# A nanobody against a putative endonuclease from Bacteroidota

The target was a putative endonuclease from Bacteroidota: MQKSWVYIITNKNSTVLYTGVTSNLQKRMFEHKSKVNKSFAAKYNCEKLVYLQEFSDVTQAIEYEKKIKAGNRARKEKLVNAQNPDWIDLSKDMILG

The starting nanobody, numbered sequentially rather than by an antibody scheme: QVQLQESGGGLVQAGGSLRLSCATSTHLNPTWVVAWFRQAPGKEREFVAVLRFVLSETDYANSVKNRFTISRDNAKNTVYLQMNSLKPEDTAVYYCAARRVSNTRVGPEDFDNWGQGTQVTVSS

In silico complex, binder last:
């Protein structure tokens, strides 16, 4: 079965939070770090992966991503702090590029 | 810090199977990497298998590929090592270990949380 992920990335100073969903997290993180797309994340240098939730059902991942995007910053920070209180860059465990 | 406790070791005949468990004191999430190591008498501790929670990716030492499977049950806060087609050379104390995400290395020196170990003995 194909996995899907909902993720939150941030910039160096953690002043901007971006929520996304993907079926290929390694490729998506490579794209964010290379800024190949002219997205909101690229405009604000969001490259640091700080939250991740895996799903086996893409529909559930999309619904979860919508809930997170609809929430305010405080709700996103609560998710990050519960999973990753030190705000470490989770992409450091990935082999990219 | 996380506390780790292995179980499931024992004596088994060659060709047999055994499942080791590593119970953790907290929910393991994408900030963690868990690995199994083993140490045979007179030898240094060696890498066996790793589970990287970020992508749920696994990797194995060449000597155990296709015979051992690392897996997890998040509801039980447990990581498993399923060992099939066991050989006398698999005889060792098996350790589970954990670290925070920081790099991709899997040497014993890269892990700072260790269980007490469980003995696996494979008779011929």
């Amino acid at each position: 079965m194909q996995k899907s992920w909902v993720y939150i990335i941030t910039n160096k100073n953690s002043t901007v939070l971006y929520t996304g969903v993907t079926s290929n997290l390694q490729k998506r993180m490579f794209e964010h770090k290379s800024k190949v797309n002219k997205s909101f994340a690229a405009k604000y240098n969001c490259e640091k992966l700080v939250y991740l939730q895996e799903f086996s059902d893409v529909t559930q991942a999309i619904e979860y991503e919508k809930k997170i995007k609809a929430g305010n910053r405080a709700r996103k920070e609560k998710l990050v702090n519960a999973q990753n209180p030190d705000w470490i860059d989770l992409s450091k465990d990935m082999i990219l590029g | 810090q996380v506390q780790l406790q292995e179980s499931g070791g024992g004596l088994v005949q060659a060709g047999g199977s055994l499942r080791l468990s590593c119970a953790t004191s907290t929910h393991l999430n994408p900030t963690w990497v868990v690995a199994w190591f083993r140490q045979a008498p007179g030898k240094e501790r060696e890498f066996v298998a790793v589970l990287r929670f970020v992508l749920s990716e696994t990797d194995y030492a060449n000597s155990v590929k296709n015979r051992f499977t690392i897996s997890r049950d998040n509801a039980k806060n447990t990581v498993y090592l399923q060992m099939n087609s066991l050989k006398p050379e698999d005889t060792a104390v098996y350790y589970c270990a954990a670290r925070r995400v920081s790099n991709t290395r899997v040497g014993p020196e890269d892990f700072d949380n260790w269980g007490q170990g469980t003995q696996v003995t494979v008779s011929s």

All structures and binding outcomes here were computed, not measured, and experiments might tell a different story.

## CDR1 and CDR2 around target L52

The first variant carried P30V in CDR1, where the proline rested against target L52 and Q83. Predicted affinity rose, and this became the current lead. The valine touched the same two residues, so the gain did not come from a new partner. It may have fitted that surface better, or removing the proline ring may have let the loop settle more comfortably.

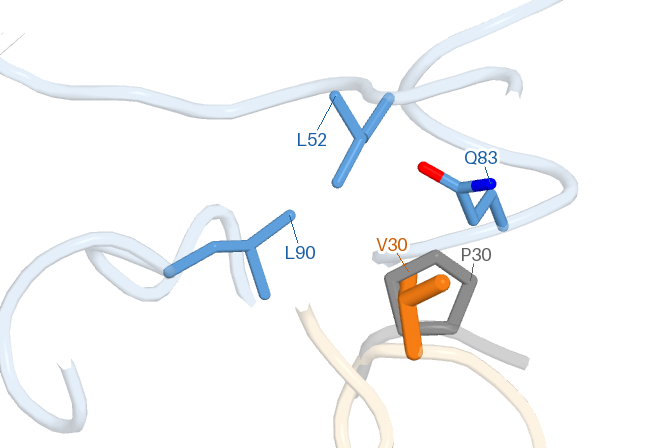
P30V beside target L52, Q83 and L90, with the old side chain in gray, the new one in orange and target residues in blue. Here and below, any dashes link polar atoms that lie close in one sampled model; the text follows the consensus of the predictions, so the two can differ.

In CDR2, V54I lengthened a valine that lay against target L90 and M94. Predicted binding was weaker, and the valine stayed. The isoleucine kept both contacts and reached target L52, while binder R100 picked up target I88, binder T31 lost it, and binder N103 gained a backbone hydrogen bond to target D93. These contacts did not readily explain the loss, though the extra bulk may have nudged the neighbouring loops.

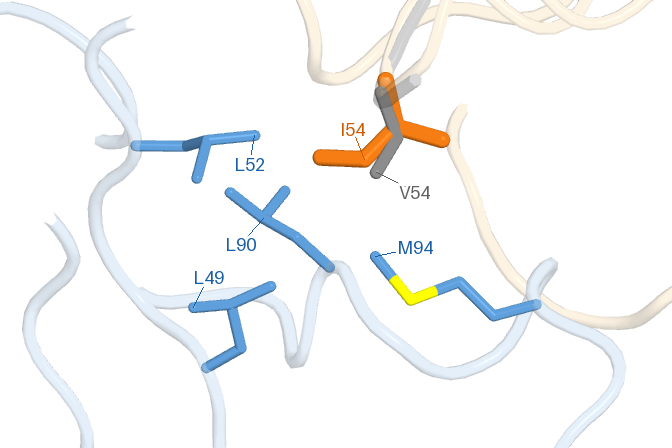
V54I among target L49, L52, L90 and M94.

V54I+T104L paired that substitution with one in CDR3, where the threonine touched target D93 and I95. Predicted affinity was essentially unchanged from the current lead, so neither was kept. Binder I54 again met target L52, L90 and M94, and the leucine retained the threonine's partners. Binder S102 and N103 gained backbone hydrogen bonds to target D93, while binder V101 left target K92. Since V54I alone had been unfavorable, the leucine probably offset its cost.

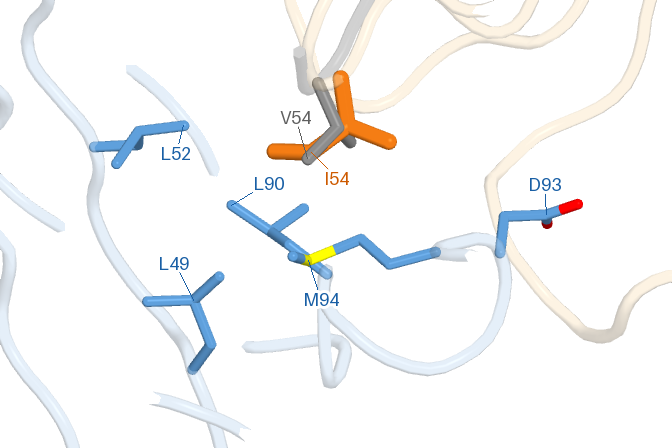
V54I from V54I+T104L, with target L49, L52, L90, D93 and M94.

## The three loops from target Q83 to I95

V30A+T104G trimmed two side chains, the valine against target L52 and Q83 and the threonine against target D93 and I95. Predicted affinity fell. The alanine only grazed target L90, and the glycine gave up the threonine's packing, although it and binder S102 made backbone hydrogen bonds to target D93. Lost side-chain contact was the likely cause, but the cost could not be divided between the two sites.

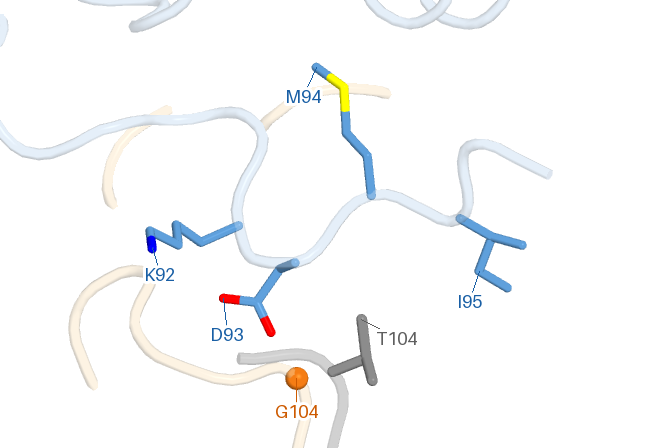
T104G beside target K92, D93, M94 and I95.

L55F+N103Y put aromatic rings into CDR2 and CDR3. Binder L55 had nestled among target W5, L25, Q26 and M94, whereas binder N103 only brushed target K92 and D93. Predicted binding was much weaker. The complex could not be modelled with confidence, leaving no new contacts to interpret. Either ring might have been too bulky, and this pair did not show whether phenylalanine alone would be tolerated.

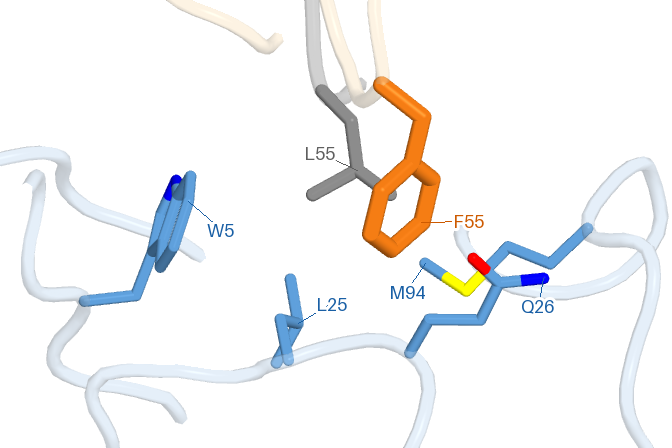
L55F with target W5, L25, Q26 and M94.

R52G removed the CDR2 arginine that lay against target D93 and formed a salt bridge with it. Predicted affinity fell sharply. The glycine had no consistent contact with the target. Losing the charge pair was the simplest explanation, although glycine could also have loosened the start of the loop.

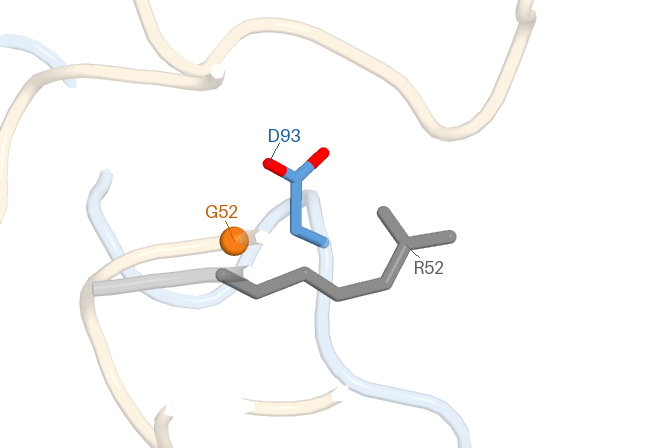
R52G opposite target D93.

With T104D, a carboxylate replaced the CDR3 threonine that touched target D93 and I95. The result was weaker predicted binding. The aspartate lost I95 and made only glancing contact with target K92 and D93, and new backbone hydrogen bonds to D93 from binder S102 and N103 did not compensate. An acid was probably a poor neighbour both for another acid and for a nonpolar isoleucine.

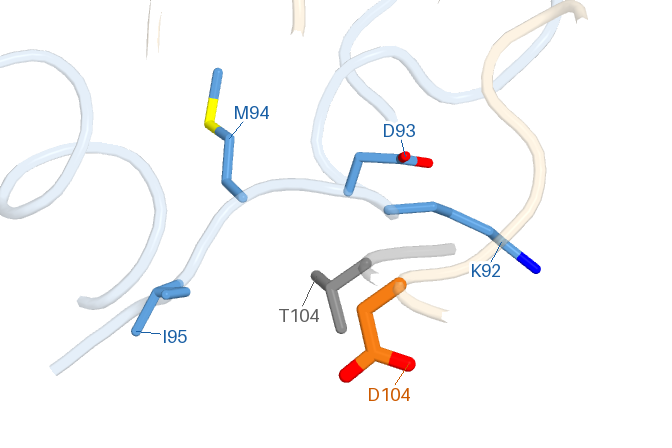
T104D near target K92, D93, M94 and I95.

N29Y+R100Y replaced a CDR1 asparagine that hydrogen-bonded to the backbone of target Q83, together with a CDR3 arginine that skimmed target I88. Predicted affinity fell a long way, and neither tyrosine could be placed reliably. Loss of the asparagine's hydrogen bond was a plausible contributor, but the two substitutions could not be judged separately.

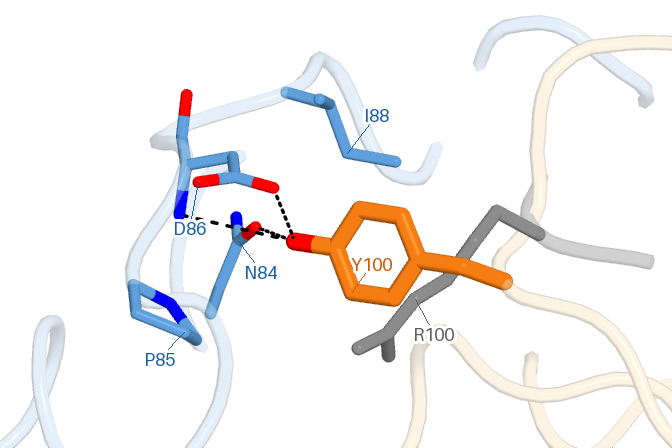
R100Y alongside target N84, P85, D86 and I88.

R52Y exchanged the arginine paired with target D93 for a large, neutral side chain. Binding was predicted to be far weaker. The tyrosine still leaned on D93, and binder S102 added a backbone hydrogen bond to it, but the salt bridge was gone. Taken with the glycine variant, this suggested that filling the space was not enough and that the positive charge mattered.

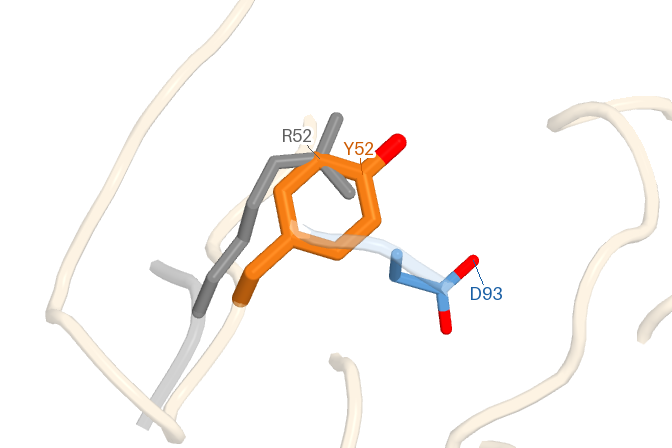
R52Y next to target D93.

N29R changed only the CDR1 asparagine bonded to the backbone of target Q83. There was a large fall in predicted affinity. The arginine lay against Q83 and made its hydrogen bond to the backbone of target A82 instead. Hydrogen bonds are not interchangeable: the short amide may have held the loop at the right distance, whereas a long, flexible arginine costs more entropy to pin down.

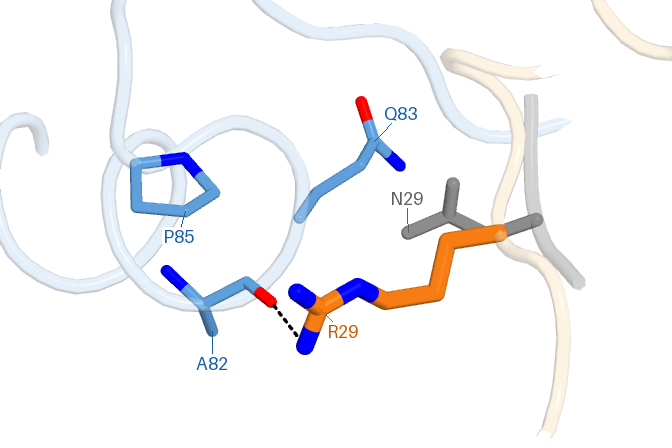
N29R with target A82, Q83 and P85.

T31I+R52V introduced two branched hydrophobic residues. Binder T31 had sat against target N84, I88 and L90, and binder R52 had supplied the salt bridge to target D93. Predicted binding was much weaker, with no dependable arrangement of the complex. Valine could not preserve the charge pair, which may have been enough to explain the result, so the effect of T31I remained unknown.

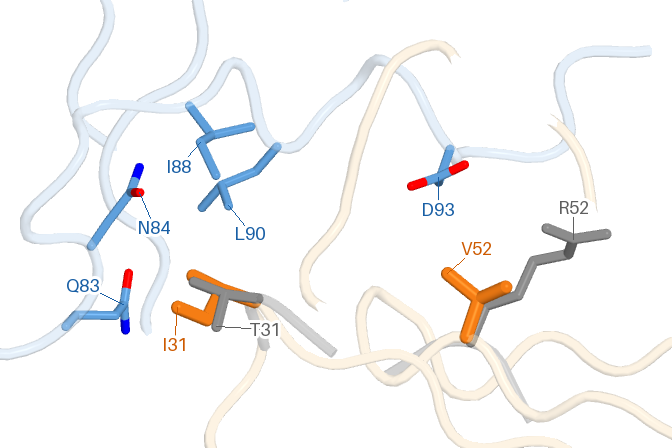
T31I+R52V with target Q83, N84, I88, L90 and D93.

## CDR3 and CDR2 around target D93

N103I altered the CDR3 asparagine that made only marginal contact with target K92 and D93. Predicted affinity fell steeply, and the current lead still carried P30V alone. No trustworthy bound structure emerged, and the asparagine's sparse contacts did not explain so large an effect. It may have supported the loop's shape, since asparagine adopts backbone angles that isoleucine resists. Such a role would also fit the result of L55F+N103Y.

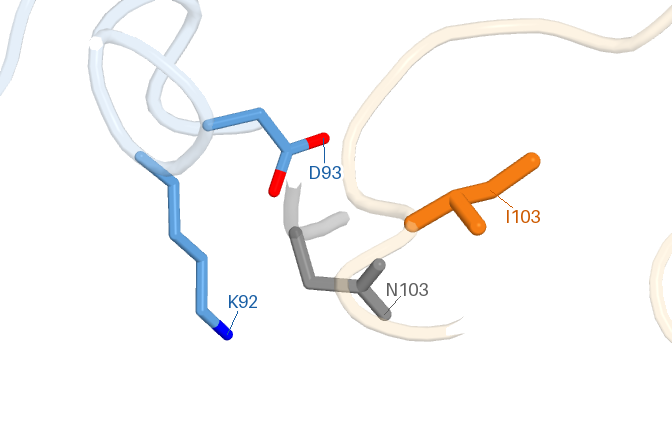
N103I near target K92 and D93.

One position along, T104R put a long, basic side chain in place of the threonine against target D93 and I95. Predicted binding was stronger, making P30V+T104R the current lead. The arginine kept both contacts and added a hydrogen bond to the backbone of D93, although binder R99 lost a salt bridge to that residue and binder V101 lost contact with target K92. Arginine probably suited the site because its aliphatic stem could cover I95 while its charge complemented the acidic neighbour. That reading agreed with leucine's apparent benefit and aspartate's cost.

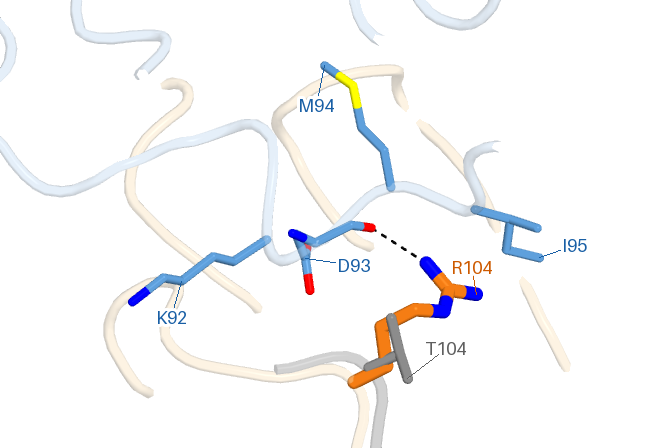
T104R against target K92, D93, M94 and I95.

On this background, R52S swapped the arginine salt-bridged to target D93 for a small polar residue. Predicted affinity fell heavily. The serine scarcely reached D93, though binder R99 regained its salt bridge there, binder R104 gained a backbone hydrogen bond to it, and binder E57 met target M94. Other arginines nearby apparently could not stand in for R52, which suggested that the placement of the charge mattered too.

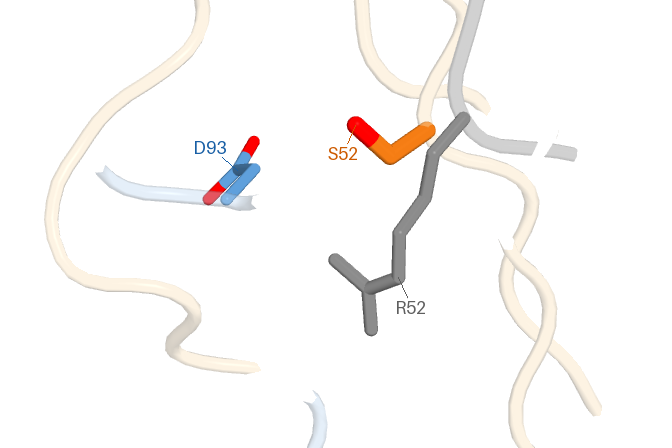
R52S facing target D93.

## The surface around target I88 and L90

T31M+V101T changed two residues that converged on target L90. In the current lead, binder T31 also touched target N84, and binder V101 also touched target I88 and D93. The pair gave far weaker predicted binding. The methionine kept the old contacts and added I88, while the new threonine lost I88 and L90 and only grazed D93. A hydroxyl may have been unwelcome on that nonpolar patch, or the methionine may have crowded CDR3 away from it.

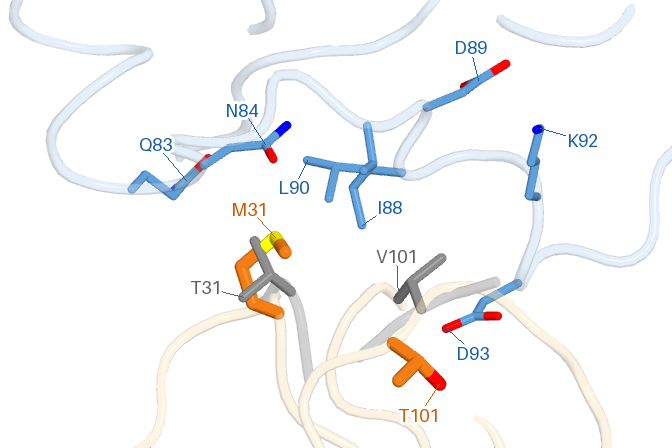
T31M+V101T among target Q83, N84, I88, D89, L90, K92 and D93.

R100K exchanged one basic residue for another where CDR3 now rested on target I88. Predicted affinity held about level, and the current lead was retained. The lysine made the same contact, suggesting that an aliphatic stem was sufficient and the guanidinium group dispensable.

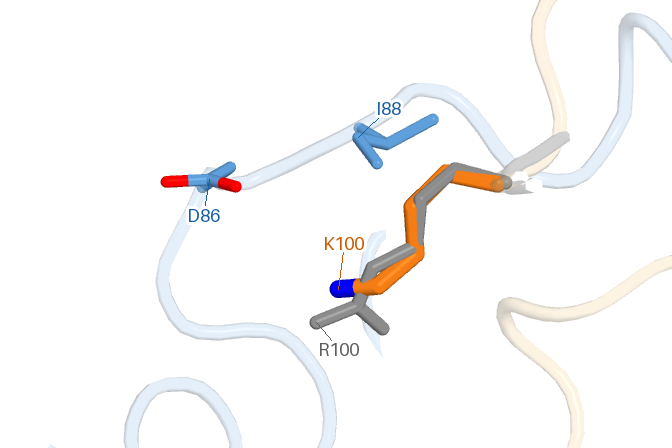
R100K beside target D86 and I88.

T31H placed an imidazole ring where the CDR1 threonine met target N84 and L90. Predicted binding became much weaker. The histidine kept N84, lost L90 and hydrogen-bonded to the backbone of target Q83, while binder N29 lost its own bond there. Binder L55 also left target L25. New contacts from binder V30 to target L90 and binder V101 to target K92, plus a salt bridge from binder R100 to target D86, did not make up the difference. The ring seemed to have displaced N29 and shifted the wider interface.

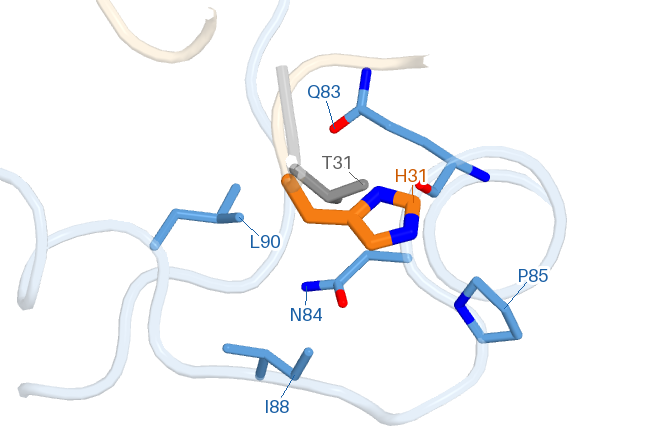
T31H with target Q83, N84, P85, I88 and L90.

V54T+R100K combined a similarly sized polar replacement for the CDR2 valine, then touching target M94, with lysine in place of the arginine on target I88. Predicted affinity rose, and both substitutions entered the current lead. The lysine stayed on I88, while the threonine lightly brushed target L52, L90, D93 and M94. Because R100K alone had been neutral, the gain probably came from V54T, by itself or in concert with the lysine. The contacts offered no clear reason, though a small polar group might sit more easily near the charged D93.

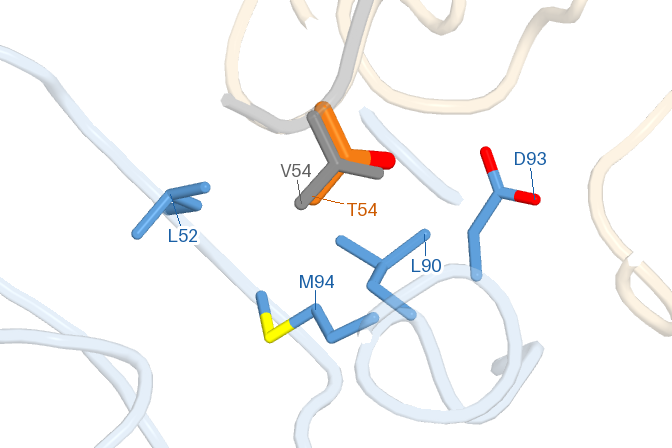
V54T among target L52, L90, D93 and M94.

## The interface as a whole

The best design overall was P30V+V54T+R100K+T104R, with far stronger predicted binding than the starting nanobody and a confidently modelled interface.

Its sequence was: QVQLQESGGGLVQAGGSLRLSCATSTHLNVTWVVAWFRQAPGKEREFVAVLRFTLSETDYANSVKNRFTISRDNAKNTVYLQMNSLKPEDTAVYYCAARKVSNRRVGPEDFDNWGQGTQVTVSS

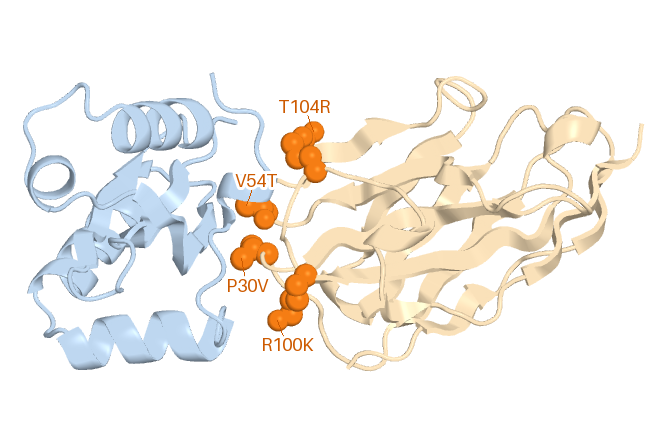
The whole final complex, with the target in pale blue, the binder in pale orange and side chains that differ from the start as orange spheres.

The predictions favored a binder that met target D93 with two arginines, R52 forming the salt bridge and R104 bonding to the backbone while covering target I95. Nonpolar contacts lay alongside, with binder V101 over target I88 and L90 and binder L55 against target W5, Q26 and M94, although neither of these binder residues was varied alone. In CDR1, the preferred side chains were compact: N29 for its hydrogen bond to the backbone of target Q83, V30 against that same residue, and T31 on target N84 and L90. Binder position 100 accepted lysine or arginine, and position 54 did best with threonine, tested only alongside K100.

On the binder, the predictions argued against removing the charge at 52, placing an acid at 104, or enlarging the side chains at 29, 31 and 54. They also favored keeping N103, which hardly touched the target but may have helped to hold CDR3 in shape.